Target: Immunity protein Imm1, from Micromonospora (possibly one domain of it).

Target sequence: MKTVGFFRELGPEPVEVYAESIHDHLAASPLPDATLVTRYLRDGHGLIDVMGAERDVLGSGRFLVGGASVMTDGTWLWRDDLQFYLATYHVRLPEEFLALVRANDYQVPDLPIEELRAASKEAMRILGYHQAPFPPPP

Starting antibody Fv, each chain numbered sequentially from its first residue: VH: QVQLQQPGAELVMPGASVKLSCKASGYTSTNDKMHWVKQRPGEGLEWIGEIRLSGRIDNDNQKFKGKATLTVDKSSSTAYMQLSSLTSEDSAVYYCARRLFLLGDPGGSDYWGQGTSVTVSS VL: DIQMTQSPSSLSASLGGKVTITCKASQDIYRVLAWYQHKPGKGPRLLIHYASRLQPGIPSRFSGSGSGRDYSFSISNLEPVDIATYYCLQLIVVYTFGAGTKLELK

Modelled complex:
């Protein structure tokens, strides 16, 4: 599975999937289809429900309740707060991901429960969920 | 503050269906998730499933496939759970719970209704 | 499905005392676990998330710990308001509760 929206500032410690800075992925303007891509991210299948508030790492002073929860479409993994960073700060997404979203007409595919269970196990392996938890909000 | 309103009780006949409501008041968002939980008398809590207030079902417990159907009426901020083909096994308290998203209040992440007591008459 | 084995099923303890409740998962859940308090006639209340993080507004006499399959929840300085049933909940799809622990005061 591939990952999108896992930035260094969001991760509990330096692991490969959290290697890139969100600051290197800010676009000057929103995607023409930003509303539809945001809905696609919202409509992802929940794999791992991480309660608690995440800080907006770009400084709005807002907290993102459930932001660290892990979502999927069966091919990609993303954090549930990615929709916020896309809508608010125009975070740039990989073209391969956008191509898939557009090819699906902005509809997240339905997945059988056994595929979701397998995806959750793979997500934990990729994301290194044995690591220290995220810092608490201020 | 978000408050969840559920009917206190429902008395229903075996073989019938019932549609339980969970109405949110206060601030709501289509990003929020509504969870449904069952508790039989003298037993523990059992998760049924979840639905975003956008109407997208994120995931459900296969144990309740064909038994429970989750829906949302966005215009009234009301989530529904329909229970079909009722038996005595369905006599329980049913809770709705709303997990909030993007509210900016770290203390307000998880809200529960008071529950609806469903009694299937024998 | 991930099974959660919660122990004990009931406890009796004295005011000001300490109790510990455990949950064991059938597989590694990587600290993706919450603790709930449930009182009759009310909805459940979230106390702890991610195994050890207190919800804002929850007294520090509540605590959680654990990793892998093995998780613990403790209440120190027990008060009458702590009479309730306590549940663990694992939050990897499909979500499952422990069977619950009923706490009573002597």

Every structure and binding outcome below comes from computation; none was measured in a laboratory.

## Design 1

Problem: The parent sequence is the starting Fv. Take VH L102I + VH P106D + VL Y30M, two substitutions in CDR-H3 and one in CDR-L1. Predicted binding: up, down, or flat?

Solution: Down, by a wide margin in the prediction. The parent sequence stays. In it, VH Leu102 rests against the target's Leu64 and Phe84, VH Pro106 against Phe63, and VL Tyr30 against Met124, Tyr129 and His130. The variant gives no reliable model, so its new contacts can't be read. One plausible contributor is Asp106, which would put a charge beside greasy Phe63, but the three changes can't be separated.

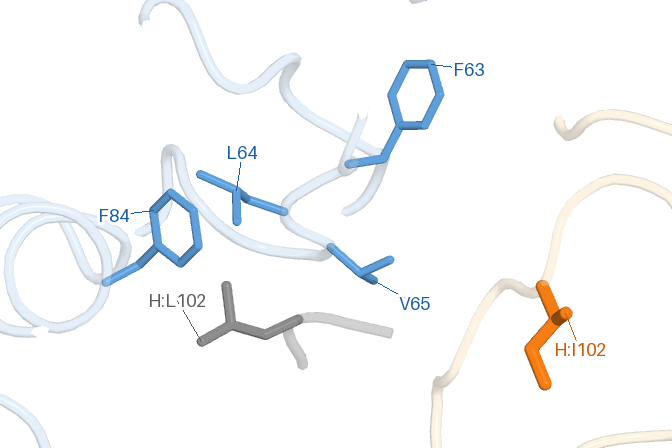
VH L102I, with the variant laid onto the earlier pose, near target Phe63, Leu64, Val65 and Phe84; old side chain gray, new one orange, target residues blue. Throughout, dashed lines are the polar contacts of just the one model drawn; the discussion ignores those that don't recur across predictions.

## Design 2

Problem: Is it correct to say that VH R52Q + VH N59G + VL Y50F, all in the second CDRs of their chains, is predicted to outperform the parent sequence?

Solution: Incorrect; it is predicted to underperform, and the parent sequence stays. VH Arg52 bonds to the backbone of the target's Arg42 and forms a salt bridge with Asp80. Gln52 reaches only the backbone of Gly44. VH Gly59 merely grazes Ile113, and VL Phe50 loses Tyr50's contact with Pro133. Glutamine has no charge to offer Asp80, which probably contributes, though the substitutions were made together.

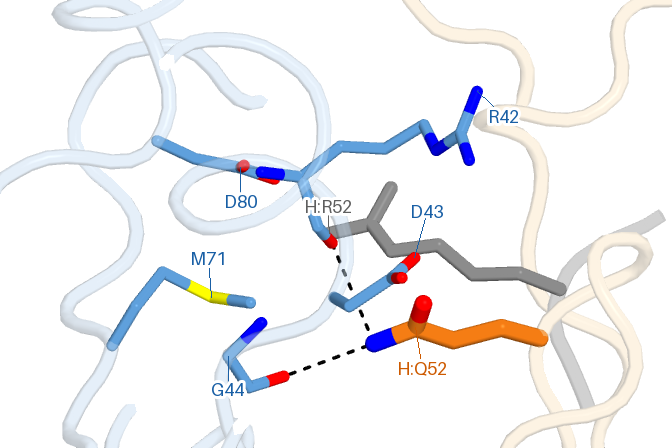
VH R52Q, near target Arg42, Asp43, Gly44, Met71 and Asp80.

## Design 3

Problem: I only have budget for variants predicted to improve binding. Does VL L91G, a single substitution in CDR-L3, qualify?

Solution: It doesn't; predicted binding falls sharply, and the parent sequence stays. The backbone hydrogen bond between VL residue 91 and the target's Asp49 survives. What disappears is the leucine side chain's contact with Asp49 and Met51. The salt bridge from VH Arg52 to Asp80 is lost as well. Since this is the only substitution, the likely inference is that the site needs a side chain with some bulk, not just the backbone bond.

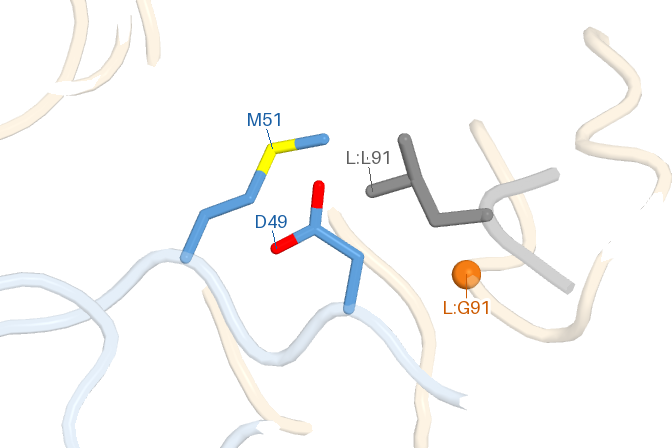
VL L91G, near target Asp49 and Met51.

## Design 4

Problem: What is the likely effect of VH G104Q + VH S109L + VL Y30D, with two substitutions in CDR-H3 and one in CDR-L1?

Solution: Likely a large loss in binding, so the parent sequence stays. VH Gly104 only grazes the target's Phe63, VH Ser109 sits against Val65, and VL Tyr30 covers Met124, Tyr129 and His130. No trustworthy model of the variant emerges. Asp30 would swap an aromatic ring for a small charged group beside Met124 and Tyr129, a probable handicap, but the two CDR-H3 substitutions may matter just as much.

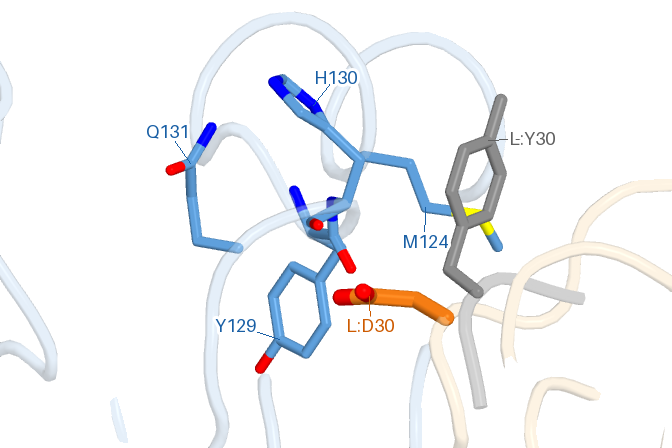
VL Y30D, with the variant laid onto the earlier pose, near target Met124, Tyr129, His130 and Gln131.

## Design 5

Problem: Up, down, or flat: predicted binding after VH R52Y alone, in CDR-H2?

Solution: Down, and far down, in the prediction; the parent sequence stays. VH Arg52 holds the backbone of the target's Arg42 and the charge of Asp80. With tyrosine, the complex can't be modelled reliably. Tyrosine is large and can hydrogen bond, but it carries no positive charge, so losing the charge pairing with Asp80 is the likeliest reason.

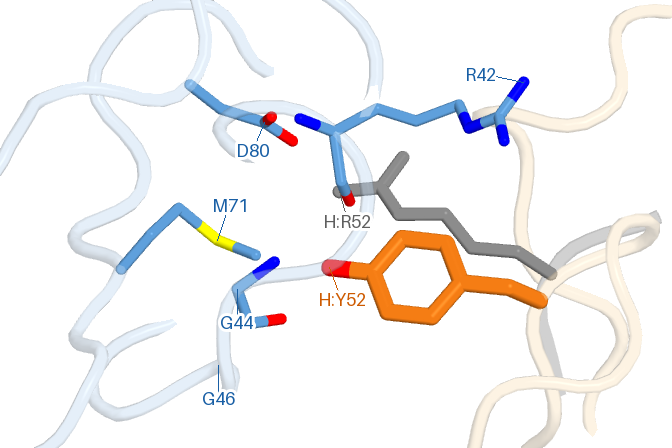
VH R52Y, with the variant laid onto the earlier pose, near target Arg42, Gly44, Gly46, Met71 and Asp80.

## Design 6

Problem: Is it correct to say that VH F101Y + VH D105S + VL R53T, two substitutions in CDR-H3 and one in CDR-L2, is predicted to outperform the parent sequence?

Solution: Correct; it is predicted to bind better, and all three substitutions carry forward into the new parent sequence. VH Phe101 lies against the target's Val65, Gly66, Asp80 and Gln83. Tyr101 keeps only Gly66 from that set but adds a hydrogen bond to Asp49. VH residue 105 grazes Val65 before and after. VL Thr53 gives up Arg53's contacts with Pro133 and Phe134. The new polar bond may help, but nothing here isolates it.

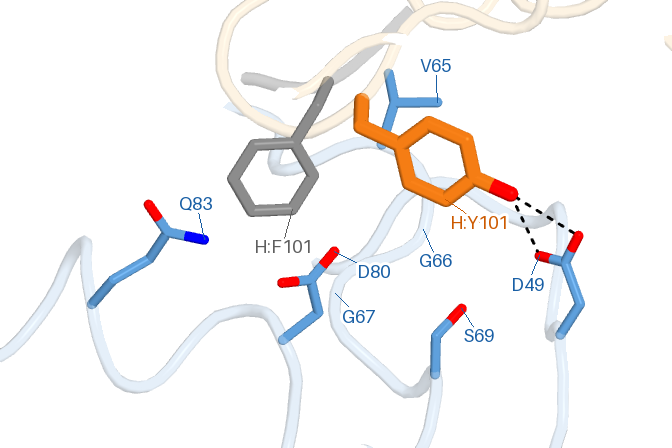
VH F101Y, near target Asp49, Val65, Gly66, Gly67, Ser69, Asp80 and Gln83.

## Design 7

Problem: I only have budget for variants predicted to improve binding. Does VH L102I + VH S109I + VL L91V qualify, with two substitutions in CDR-H3 and one in CDR-L3?

Solution: It doesn't; predicted binding drops heavily, and the parent sequence stays. There, VH Leu102 touches the target's Leu64, Asp81 and Gln83 and makes a backbone bond with Val65, VH Ser109 grazes Val65, and VL Leu91 pairs with Asp49 through its backbone while covering Met51. The variant yields no dependable model. All three new side chains are greasy, so polarity doesn't obviously explain the loss, and the contacts don't settle it.

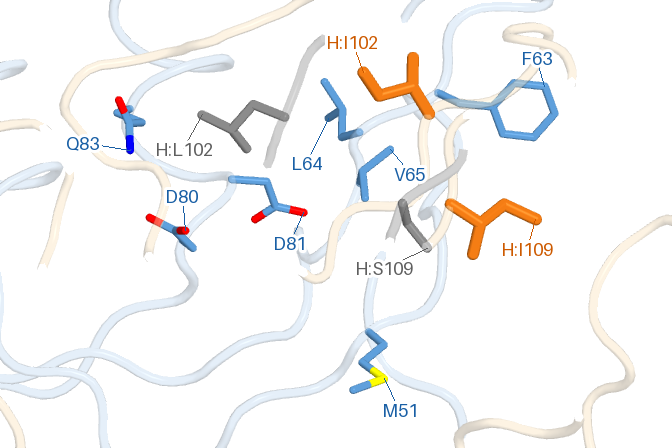
VH L102I + VH S109I, with the variant laid onto the earlier pose, near target Met51, Phe63, Leu64, Val65, Asp80, Asp81 and Gln83.

## Design 8

Problem: What is the likely effect of VH R52P + VH R99N + VH S105H, one substitution in CDR-H2 and two in CDR-H3?

Solution: Likely a large loss in binding; the parent sequence stays. VH Arg52 and Arg99 form salt bridges with the target's Asp80 and Asp49. Pro52 makes no steady contact, Asn99 only grazes Met51, and His105 adds little against Val65. The modelled binder also shifts its position. Removing two positive charges that face two aspartates probably hurts, though their shares can't be divided.

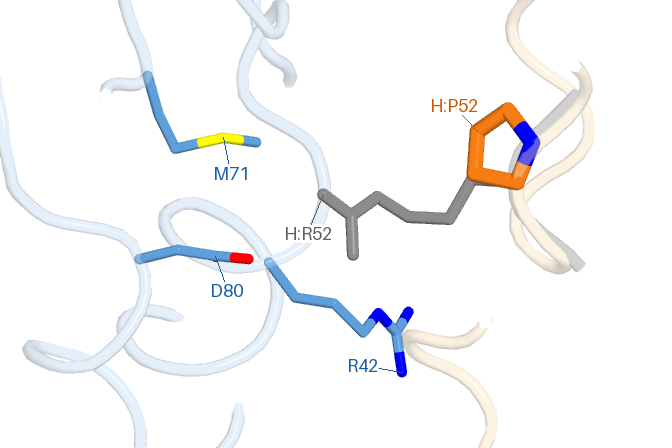
VH R52P, near target Arg42, Met71 and Asp80.

## Design 9

Problem: Up, down, or flat: predicted binding after VH S54Y + VH L102W + VL V94S, in CDR-H2, CDR-H3 and CDR-L3?

Solution: Down, strongly, in the prediction; the parent sequence stays. VH Tyr54 still touches the target's Arg42 but loses Ser54's hydrogen bond to Asp43. VH Trp102 only skims Phe63 and Leu64, without Leu102's backbone bond to Val65. VL Ser94 drops Val94's contact with Ile113. The pose shifts too. Tryptophan may simply be too big for leucine's place, but the other two substitutions could share the blame.

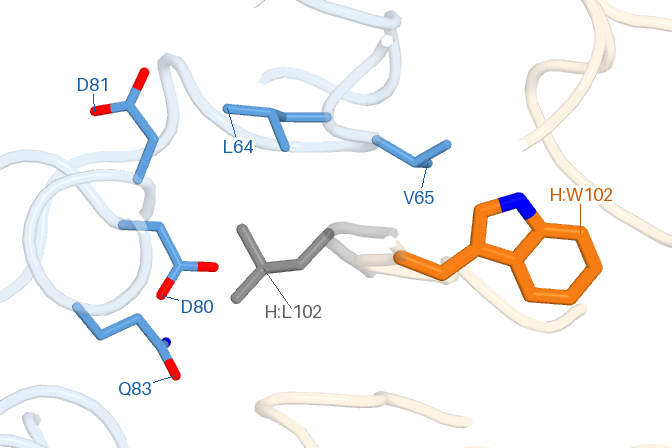
VH L102W, near target Leu64, Val65, Asp80, Asp81 and Gln83.

## Design 10

Problem: Is it correct to say that VL V94F, a lone substitution in CDR-L3, is predicted to outperform the parent sequence?

Solution: Incorrect; it is predicted to underperform badly, and the parent sequence stays. VL Val94 rests against the target's Ile113. Phenylalanine is also greasy, yet no reliable model results. Size is the obvious difference, so the likely inference is that this spot lacks room for a large ring.

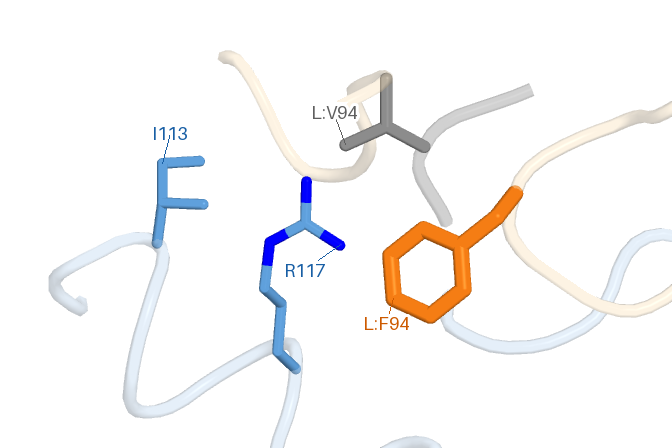
VL V94F, near target Ile113 and Arg117.

## Design 11

Problem: I only have budget for variants predicted to improve binding. Does VH R52W + VH R99S + VL Y30M qualify, with substitutions in CDR-H2, CDR-H3 and CDR-L1?

Solution: It doesn't; predicted binding falls a long way, and the parent sequence stays. The variant removes the arginines that pair with the target's Asp80 and Asp49, along with the VL tyrosine ring that lies on Met124 and Tyr129. Its complex can't be modelled with confidence. Loss of both positive charges is a reasonable suspect, but Y30M is not cleared.

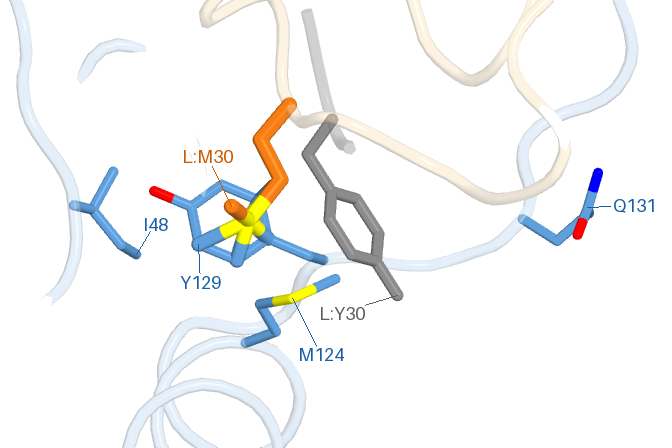
VL Y30M, near target Ile48, Met124, Tyr129 and Gln131.

## Design 12

Problem: What is the likely effect of VH Y101H alone, in CDR-H3?

Solution: Likely no real change, so the parent sequence stays. VH Tyr101 bonds to the target's Asp49 and rests on Gly66; His101 bonds to Asp80 instead. Nearby, VH Leu103 gains contact with Arg62 and VH Asp110 with Met51, while VH Asn31 loses its bond to Gln83. One polar aromatic residue replaces another, and the gains and losses seem roughly to cancel.

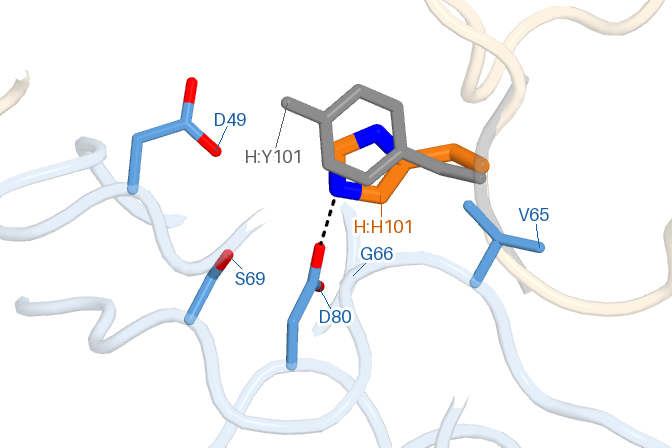
VH Y101H, near target Asp49, Val65, Gly66, Ser69 and Asp80.

## Design 13

Problem: Up, down, or flat: predicted binding after VH L103S alone, in CDR-H3?

Solution: Up, in the prediction, and L103S joins the parent sequence. VH Leu103 only grazes the target's Arg62, Phe63 and Leu64, whereas Ser103 makes a backbone hydrogen bond with Phe63. VH Tyr101 now also touches Asp80 and Phe84, and VL Arg31 reaches Pro133. Some contacts go: VH Thr30 with Arg42, VH Arg56 with His45, VH Gln62 with Ile113. The improved CDR-H3 contacts probably outweigh these.

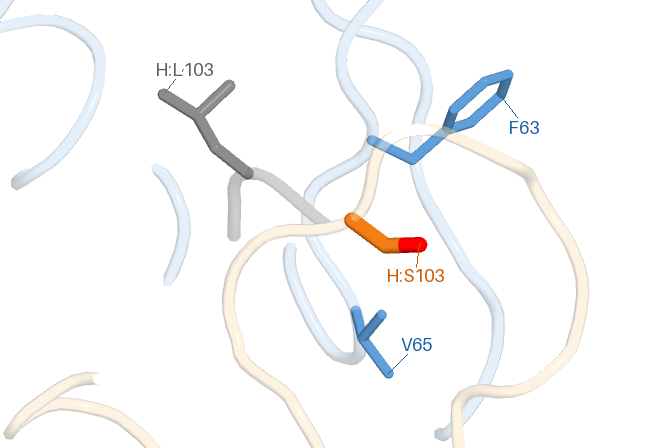
VH L103S, with the old binder laid onto the new pose, near target Phe63 and Val65.

## Design 14

Problem: Is it correct to say that VH R56L + VH R99L + VL Y50R, in CDR-H2, CDR-H3 and CDR-L2, is predicted to outperform the parent sequence?

Solution: Incorrect; it is predicted to underperform by a wide margin, and the parent sequence stays. VH Leu56 loses Arg56's hold on the target's Asp43. VH Leu99 bonds to Met51 through its backbone but gives up the salt bridge with Asp49. VL Arg50 leaves Tyr129 and Phe134 and forms salt bridges with Asp49 and Asp80, in a different overall pose. New charge pairs evidently don't compensate in the prediction, but the cause can't be pinned to one substitution.

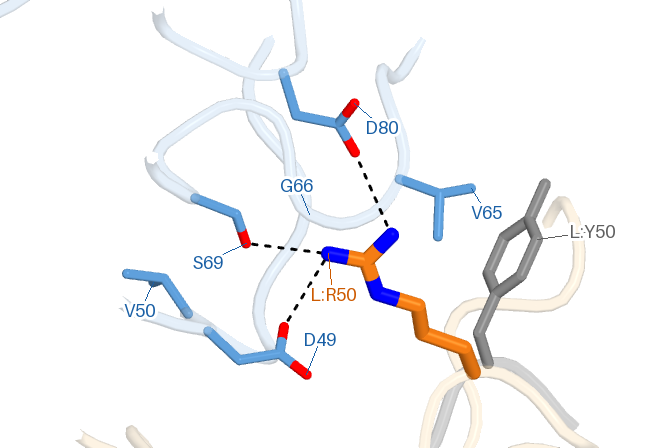
VL Y50R, with the old binder laid onto the new pose, near target Asp49, Val50, Val65, Gly66, Ser69 and Asp80.

## Design 15

Problem: I only have budget for variants predicted to improve binding. Does VH R52K + VH D58N + VH S103L qualify, with two substitutions in CDR-H2 and one in CDR-H3?

Solution: It doesn't; predicted binding is flat, and the parent sequence stays. VH Lys52 keeps both the bond to the target's Arg42 backbone and the salt bridge with Asp80, plausibly because it keeps the positive charge. VH Asn58 loses Asp58's bond to the Gly46 backbone. VH Leu103 retains the backbone bond with Phe63 and adds Val65, while VH Tyr101 loses Asp80 and Phe84. Offsetting effects may be hidden in the total.

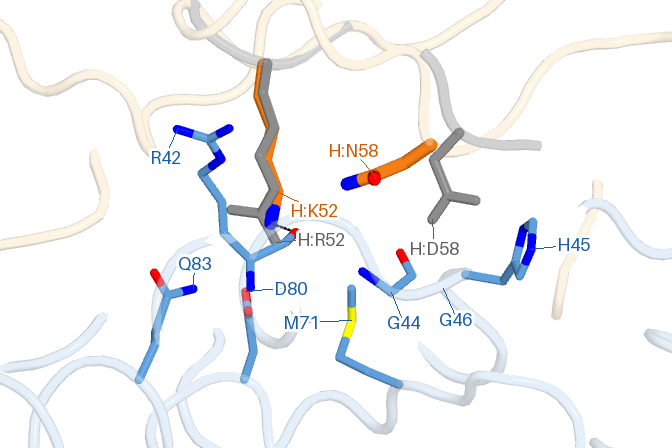
VH R52K + VH D58N, near target Arg42, Gly44, His45, Gly46, Met71, Asp80 and Gln83.

## Design 16

Problem: What is the likely effect of VH Y101R alone, in CDR-H3?

Solution: Likely a loss in binding; the parent sequence stays. VH Tyr101 touches the target's Leu64, Asp80, Gln83 and Phe84 and bonds to the backbones of Val65 and Asp80. Arg101 turns to Arg42 and forms a salt bridge with Asp80, while VH Arg52 loses its own. The new arginine probably duplicates a charge pairing already present, at the cost of tyrosine's broader contact.

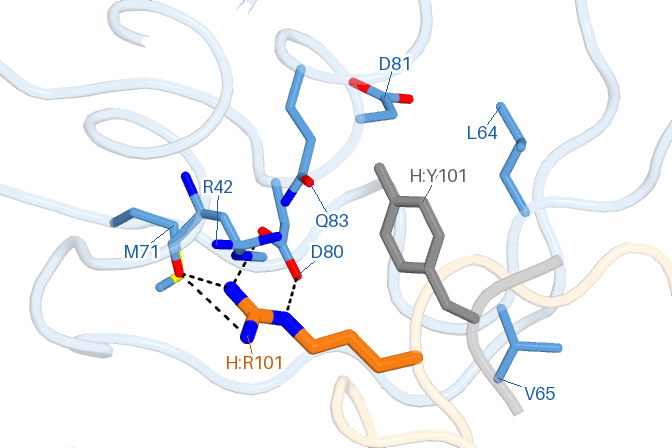
VH Y101R, near target Arg42, Leu64, Val65, Met71, Asp80, Asp81 and Gln83.

## The final sequence

The best design is the parent sequence from Design 13: the starting Fv with VH F101Y, L103S and D105S and VL R53T. It is predicted to bind far better than the start.

Final Fv: VH: QVQLQQPGAELVMPGASVKLSCKASGYTSTNDKMHWVKQRPGEGLEWIGEIRLSGRIDNDNQKFKGKATLTVDKSSSTAYMQLSSLTSEDSAVYYCARRLYLSGSPGGSDYWGQGTSVTVSS VL: DIQMTQSPSSLSASLGGKVTITCKASQDIYRVLAWYQHKPGKGPRLLIHYASTLQPGIPSRFSGSGSGRDYSFSISNLEPVDIATYYCLQLIVVYTFGAGTKLELK

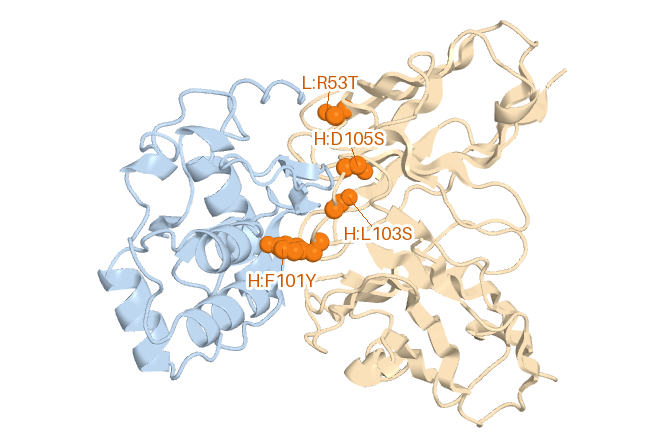
The whole final complex, target pale blue and binder pale orange, with side chains that differ from the start as orange spheres.

## What this target wants from a binder

The predictions favor positive charge facing the target's two aspartates. VH position 52 wants arginine, or perhaps lysine, to meet Asp80: tyrosine alone is a large loss, and glutamine, proline and tryptophan fail in combinations. VH Arg99 meets Asp49, and every variant without it falls sharply, though never tested alone. Extra charge is no substitute, as Y101R shows.

VH position 101 suits a polar aromatic residue, tyrosine or histidine. At VH 103, serine beats leucine when tested alone, although leucine's return within a trio is flat. VH Leu102 is best left alone: isoleucine and tryptophan appear only in losing combinations.

The light chain favors fitted, greasy contact. VL Leu91 needs its side chain against Met51, and VL Val94 should stay modest in size beside Ile113. VL Tyr30, against Met124 and Tyr129, looks worth keeping, with less certainty because its variants always came with others. VL Arg53 seems dispensable, since its replacement by threonine came within an improved trio.